Substitutions in an antibody Fv against a Caldivirga thioredoxin-like fold protein

The target is a thioredoxin-like fold domain-containing protein from Caldivirga, possibly a single domain of it: MEVIVITASWDVHLGFIKYHCRRLLRKGIPCEVTMINNNDAKELLIKYGVKNGIIRIPTVLVLSKNGVNVIDVYQLRSL

The starting Fv, with VH and VL each numbered sequentially: VH: EVQLQQSGAELVKAGASVKLSCPASGLSHPSPFLHWVKQRPEQGLEWIGRIIEVTGITKFDPKFQGKATITADTSSNTAYLQLSSLTSEDTAVYYCARTLNKALVYWGQGTTLTVSS VL: DIQMTQSSSSFSVSLGDRVTITCKATEDIDDKVAWYQQKPGSAPRLLISGEDLLQTGVPSRFSGSGSGKDYTLSITSLQTEDVATYYCQQTYNSPRTFGGGTKLEIK

Modelled complex:
Amino acid sequence: MEVIVITASWDVHLGFIKYHCRRLLRKGIPCEVTMINNNDAKELLIKYGVKNGIIRIPTVLVLSKNGVNVIDVYQLRSL
Amino acid sequence: EVQLQQSGAELVKAGASVKLSCPASGLSHPSPFLHWVKQRPEQGLEWIGRIIEVTGITKFDPKFQGKATITADTSSNTAYLQLSSLTSEDTAVYYCARTLNKALVYWGQGTTLTVSS
Amino acid sequence: DIQMTQSSSSFSVSLGDRVTITCKATEDIDDKVAWYQQKPGSAPRLLISGEDLLQTGVPSRFSGSGSGKDYTLSITSLQTEDVATYYCQQTYNSPRTFGGGTKLEIK
């Protein structure tokens, strides 16, 4: 399992994201925090981070045997 | 475990094109990124570009724009590097590599390309 | 685009030495650096990604540090198997540029 979080420096969830991403890393689960101005992140955001014509910041991706899943930011705690 | 088994060595004439392959085995989930890296004899590593396999979208270092093309076949878990208008400067070892947490964790063994005049 | 500069192309070292290899980025890369080891005839091997997260099977004598534009790879108590070329790479943005490499040679 691998986790990718696409966010921005102004995201109010940034502290929550960084805390839980570090927790996942200590558990041996790769977790990456990347910013929307990153040109790799933009492409993932276009594919997965748009719902009903709205770009969602943060976008949290979980890559697993079941493919790529988008989860709510607060679900990071449950991983 | 992930293994990248690159195609064998190539000897190609200047001016021609070549297509190198990087089939992967042991993938446990879709990897969003596959990278190609060049290393000329006794020189450093040069990042060529990457493909986002789930979208097919590529990005290149500007020095390889127009020289390199990266494609992928998701049904066979194989990525390709095509190099056009070959010159002696293209003589190098070419690596494919896959990211885990942004870093290049899984490396192929390299394909040696020799461009003859 | 971000360029990575390794200040020394080679070091002459002795077994047991502490070795420090530096890498400087042209922009702040927010600790998004990776360090690779390469021995002749082999593909590069990832040692460290991010701040100082060692990869599985990498000896604890390897450590990474730095922030902003300036990053280091440290090897404490150099062993014979550590004789290799070391590359940094910024993983902040594409193109994901490498440093020029630093080769360790035994005195």

All structures here are computed, and every effect on binding is a prediction drawn from the modelled interface, not a measurement.

Step 1 makes VL S94T, and computed binding stays about level. In this CDR-L3 position, serine hydrogen-bonds to target N39 through its backbone and to target D40 through its hydroxyl. Threonine keeps the backbone bond but turns its hydroxyl to N39, apparently an even trade. The starting design remains the template, the best design so far, on which the next substitution is made.

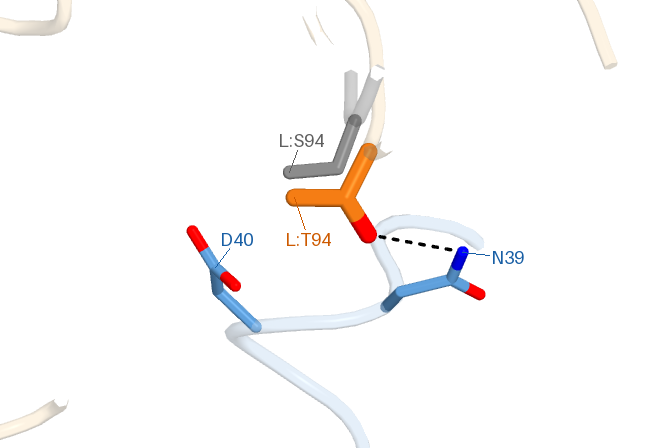
VL S94T beside target N39 and D40, with the old side chain in gray, the new one in orange and target residues in blue. The close-ups each come from a single predicted structure, whose polar contacts are dashed; a bond that most other predictions lack is treated as absent in the text.

Step 2, VH L100G in CDR-H3, is predicted to bind about as well as the template. Leucine rests against target P30, whereas glycine makes no lasting contact. Losing the whole side chain costs so little that this nonpolar contact probably contributes little. L100 stays.

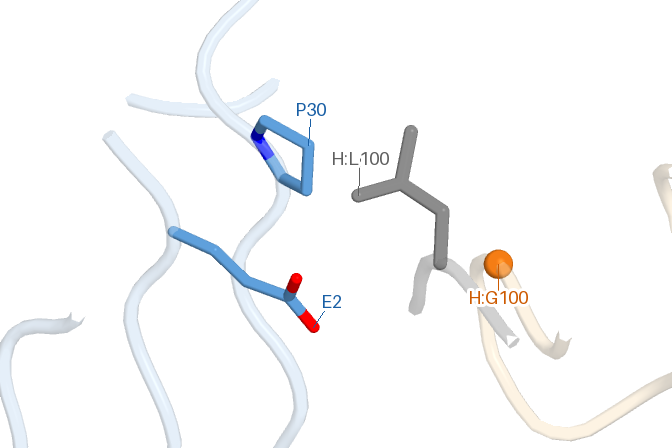
VH L100G with target E2 and P30.

With VH P32F in step 3, computed binding goes up by a large margin. The CDR-H1 proline touches only target L63. Phenylalanine lies across target E2, L63 and S64, and its backbone forms a hydrogen bond to E2. The broad ring can cover more of the surface around the leucine, and replacing proline frees a backbone NH to act as a donor. Both may contribute. This design becomes the template.

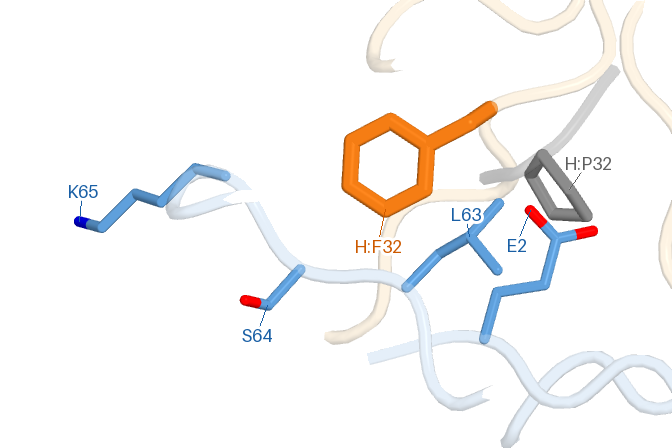
VH P32F with target E2, L63, S64 and K65, the old binder overlaid on the new pose.

Step 4 tries VH S31R next door, with no real change in predicted binding. Serine hydrogen-bonds to target E2 and touches target P30. Arginine only leans on E2, without the salt bridge their charges might suggest. The pose shifts, bringing VH H29 to target M1 and S64 while VH F32 loses S64 and VH F33 loses E2. Gains and losses seem to cancel, and S31 is kept.

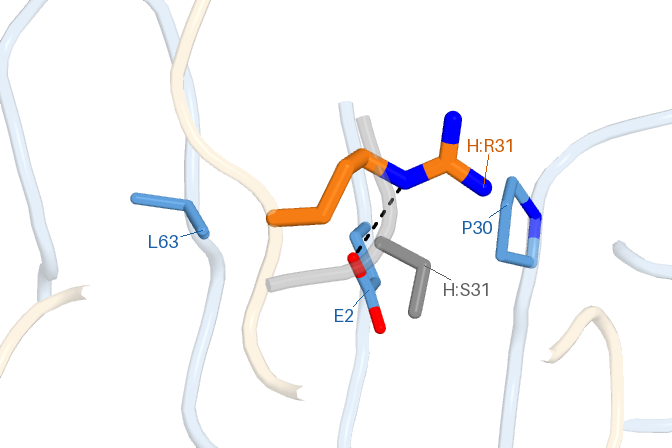
VH S31R with target E2, P30 and L63, the old binder overlaid on the new pose.

In step 5, VH F32R is predicted to bind worse. Arginine retains the backbone bond to target E2 and still meets target L63, but gives up the ring's contact with E2 and S64. The backbone bond alone is therefore not enough, and a flexible, charged side chain is probably a poor cover for the leucine. The template keeps F32.

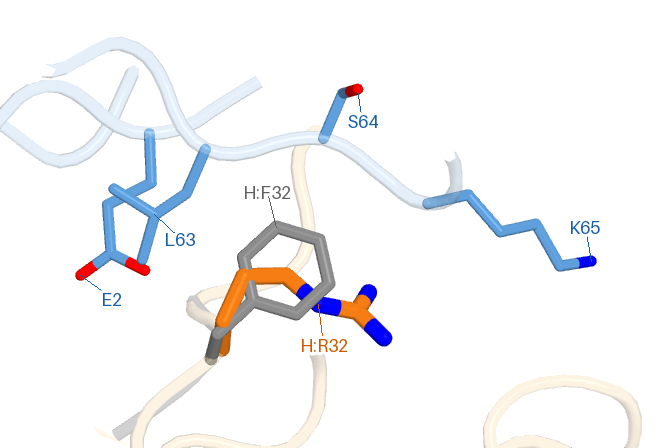
VH F32R with target E2, L63, S64 and K65.

Step 6 combines VH F32M and VH I57R, and computed binding holds steady. In a shifted pose, methionine leaves target E2 and S64 for a hydrophobic patch of target I4, L44, L63 and V68. In CDR-H2, arginine preserves the isoleucine's contact with target E43 and adds a salt bridge to it. Meanwhile VH S31 and F33 both lose E2. Each new side chain suits its surroundings, but their separate effects are unknown, and neither is adopted.

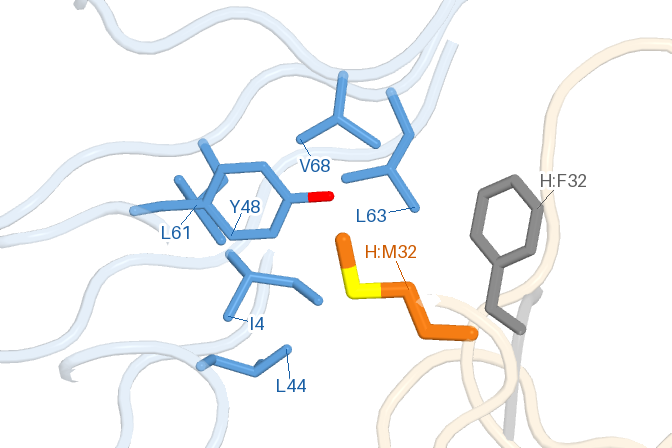
VH F32M with target I4, L44, Y48, L61, L63 and V68, the old binder overlaid on the new pose.

VH L100P follows in step 7, and computed binding goes down. Proline touches target P30 just as leucine does, and the bond from VH S31 to target E2 disappears. That bond is also lost in steps 4 and 6 without a net penalty, so the contacts explain little. Since glycine is tolerated at VH 100, the likelier problem is the constraint proline puts on the CDR-H3 backbone. The template is unchanged.

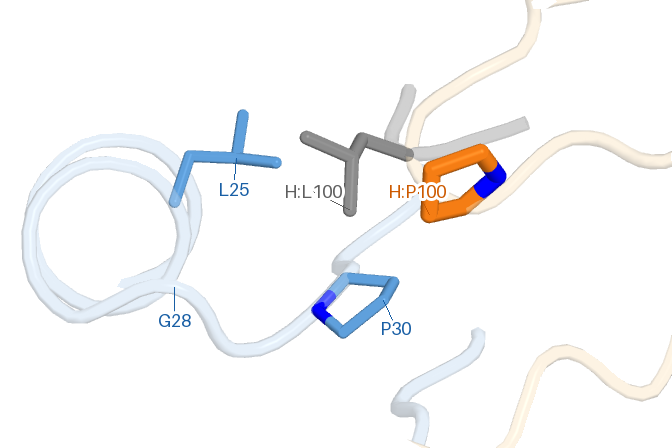
VH L100P with target L25, G28 and P30.

Step 8, VL R96K in CDR-L3, leaves predicted binding much the same. In the template, arginine forms salt bridges with target E32 and D40, while lysine, with its more compact charged group, reaches only D40. A positive charge at D40 may be all this position needs to supply. R96 is retained.

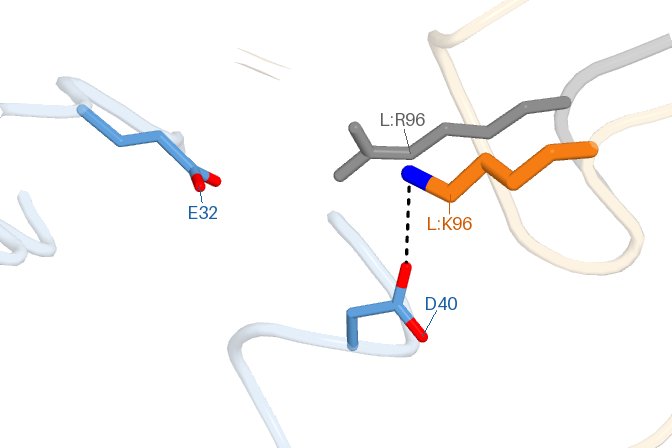
VL R96K with target E32 and D40.

Step 9 pairs VH P30I with VL T91V, and the design is predicted to bind better. The VH proline only grazes target M1, E2 and P30, and isoleucine just brushes target P30. Neither residue at VL 91 holds a contact with the target, so direct contacts do not explain the gain. A change in the shape or support of the loops is possible, but neither substitution can be credited alone. Both enter the template.

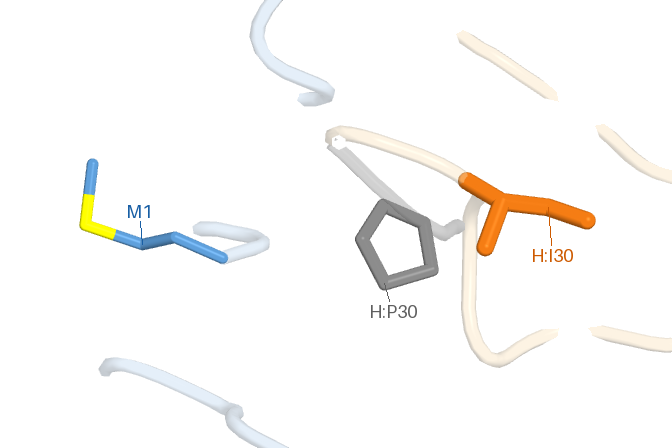
VH P30I with target M1.

In step 10, VH N101Q and VH K102G are made together, and computed binding drops. Glutamine sits against target L25 as asparagine does. Glycine, however, loses everything the lysine provides: contact and a salt bridge with target E32, and a hydrogen bond to target T34. Removing a positive charge from this acidic spot on the target's strand is the likelier cause, although the pairing prevents a firm assignment. Both are discarded.

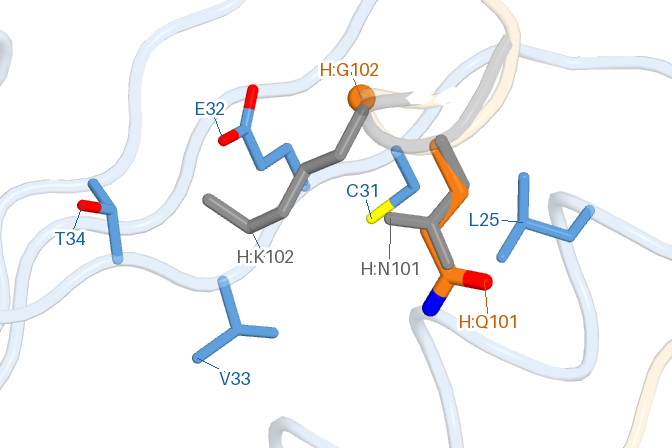
VH N101Q and K102G with target L25, C31, E32, V33 and T34.

The step 11 design, with VH F32T and VL N93H, is predicted to bind worse. Threonine keeps the backbone bond to target E2 and adds one from its hydroxyl, but no longer covers target L63 or S64. In CDR-L3, asparagine hydrogen-bonds to both the backbone and side chain of target N39, whereas histidine moves over to touch and bond with target N38. Uncovering L63, leaving N39 or both could account for the decline. Neither substitution is carried forward.

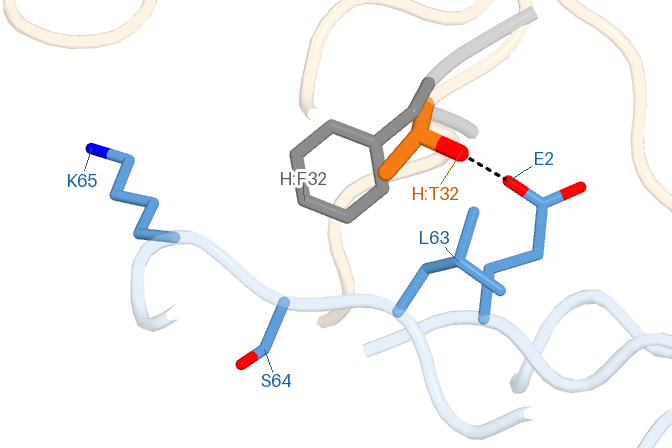
VH F32T with target E2, L63, S64 and K65.

Step 12 makes VH H29N, and computed binding hardly moves. The CDR-H1 histidine rests on target I29, while the smaller asparagine merely skims target M1 and the loop from K27 to P30. The histidine's partners vary from one design to another, which suggests a loosely held edge of the interface. H29 stays.

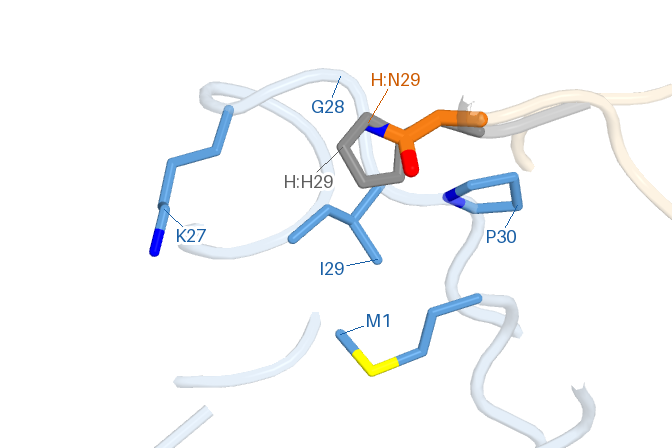
VH H29N with target M1, K27, G28, I29 and P30.

For VL N93S in step 13, predicted binding is again comparable to the template's. The shorter serine loses the asparagine's hydrogen bonds to target N39 and is only in faint contact with target N38, N39 and D40. Elsewhere, the backbones of VL S94 and VH T55 gain bonds to target D40 and K47 respectively, and VH I57 reaches target L44. These may compensate, or the asparagine's bonds may be worth little. The template keeps N93.

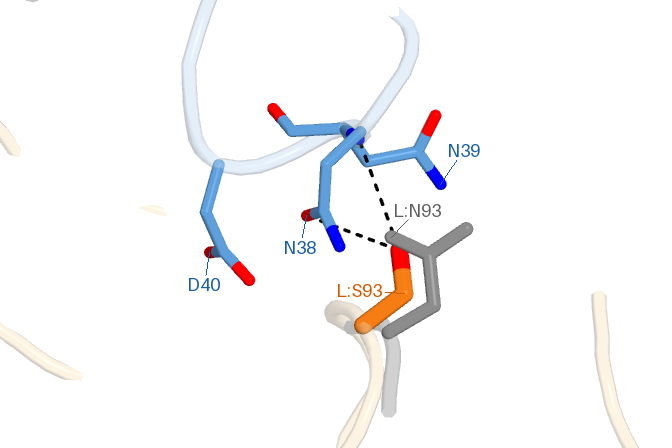
VL N93S with target N38, N39 and D40.

Step 14 brings VH F32N together with VH I57L, for no net change in computed binding. Asparagine bonds to target E2 through both backbone and side chain and still touches target L63, though not S64. Leucine extends the isoleucine's contact from target E43 to K47, and VH R50 gains a salt bridge to E43. A ring at VH 32 is thus not essential in this combination, though the CDR-H2 gains could be masking a cost. The pair is not adopted.

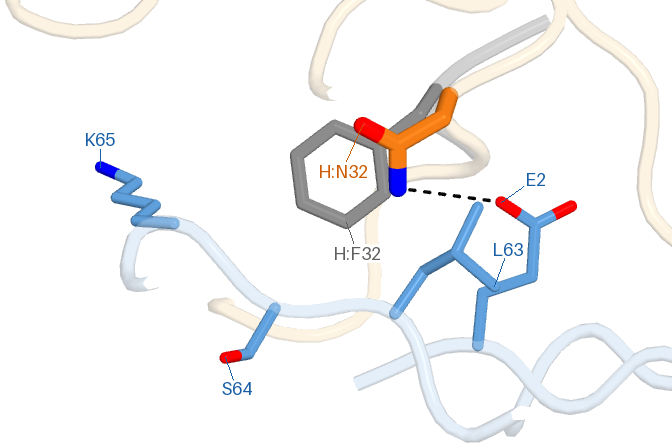
VH F32N with target E2, L63, S64 and K65.

VH F32Y, in step 15, is predicted to bind on a par with the template. Tyrosine reproduces the phenylalanine's backbone bond to target E2 and its coverage of E2, L63 and S64. Its hydroxyl adds a bond to the backbone of target K65, while VH V54 loses touch with target G67. The shared ring appears to do most of the work, and F32 remains.

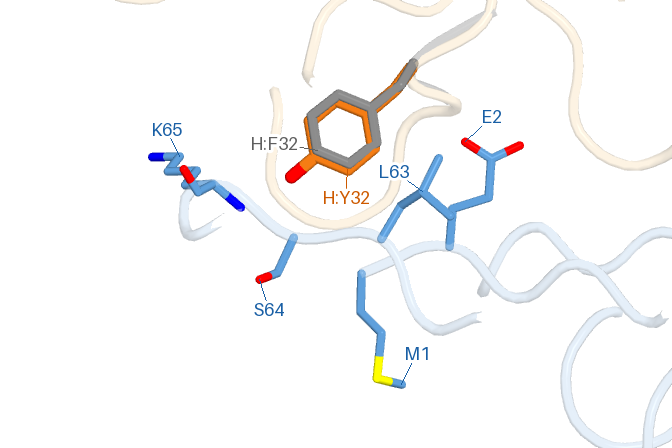
VH F32Y with target M1, E2, L63, S64 and K65.

Step 16 tries VH N101H, and computed binding is essentially unchanged. Histidine keeps the asparagine's contact with target L25 and adds a hydrogen bond to the backbone of target C31. Such a bond can gain little when it merely replaces one to water, which may be the case here. N101 is kept.

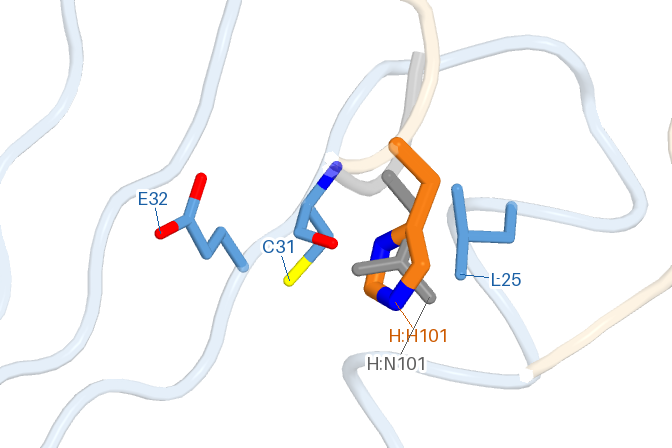
VH N101H with target L25, C31 and E32.

With VH T58R in step 17, predicted binding neither rises nor falls appreciably. Both side chains at this CDR-H2 position are at the fringe of target E43, and arginine forms no salt bridge. The added charge is probably too poorly placed to matter. The template stands.

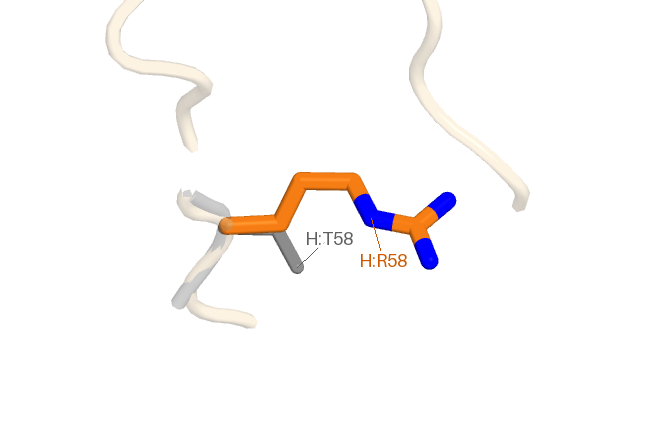
VH T58R, with no target residue close enough to be drawn.

In step 18, VL N93D makes computed binding go up. Aspartate gives up the asparagine's bond to the side chain of target N39, but lies against N38 and N39 and hydrogen-bonds to the backbone of N39 and D40. A carboxylate is a strong acceptor for backbone NH groups, which could outweigh its closeness to the like charge of target D40, especially as VH R50 and VL R96 pair with that residue. VL Y92 also settles against target N38. The T55 bond to K47 and the I57 contact with L44 return in VH, but both appear in step 13 without a benefit. D93 joins the template.

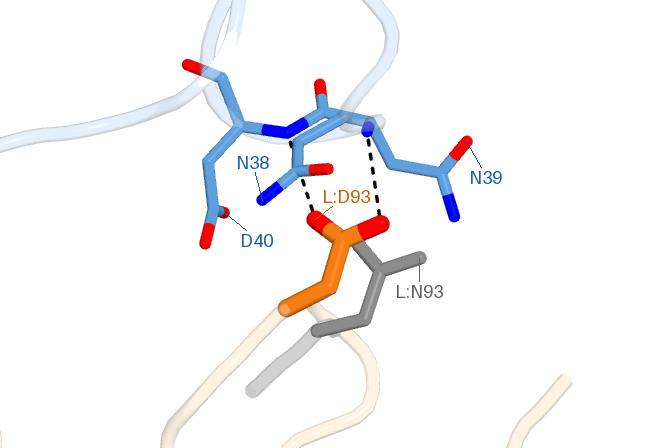
VL N93D with target N38, N39 and D40.

The best design carries VH P30I, VH P32F, VL T91V and VL N93D. Its modelled interface is confident, and it is predicted to bind far better than the starting Fv.

Its sequence is: VH: EVQLQQSGAELVKAGASVKLSCPASGLSHISFFLHWVKQRPEQGLEWIGRIIEVTGITKFDPKFQGKATITADTSSNTAYLQLSSLTSEDTAVYYCARTLNKALVYWGQGTTLTVSS VL: DIQMTQSSSSFSVSLGDRVTITCKATEDIDDKVAWYQQKPGSAPRLLISGEDLLQTGVPSRFSGSGSGKDYTLSITSLQTEDVATYYCQQVYDSPRTFGGGTKLEIK

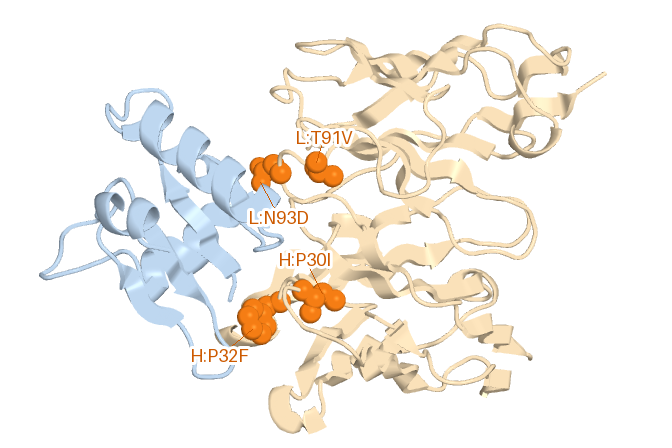
The whole final complex, with the target in pale blue, the Fv in pale orange and side chains that differ from the start as orange spheres.

Against this target, the predictions most clearly favor an aromatic side chain, phenylalanine or tyrosine, at VH 32, covering target L63 and S64 while its backbone bonds to target E2. Methionine and asparagine hold level there only in designs that also change VH 57. At VL 93 they favor aspartate, accepting hydrogen bonds from the backbone of target N39 and D40. They also favor VH I30 with VL V91, as a pair and for reasons the contacts do not reveal.

The target's acidic residues are best met by well-placed positive charges: VH K102 beside E32, and arginine or lysine at VL 96 against D40. In the final model, VH R50 also pairs with D40 and VH K59 with E43, while VH F33, I52 and V54 cover hydrophobic target residues I4, L44 and L63, although these binder positions are never varied. VH 29, 31, 58 and 101 and VL 94 each tolerate a substitution without predicted gain, so an extra charge or hydrogen bond is no guarantee.

The predictions argue against proline or arginine at VH 32 and proline at VH 100. On the weaker evidence of paired substitutions, they also discourage removing the VH K102 side chain and combining threonine at VH 32 with histidine at VL 93.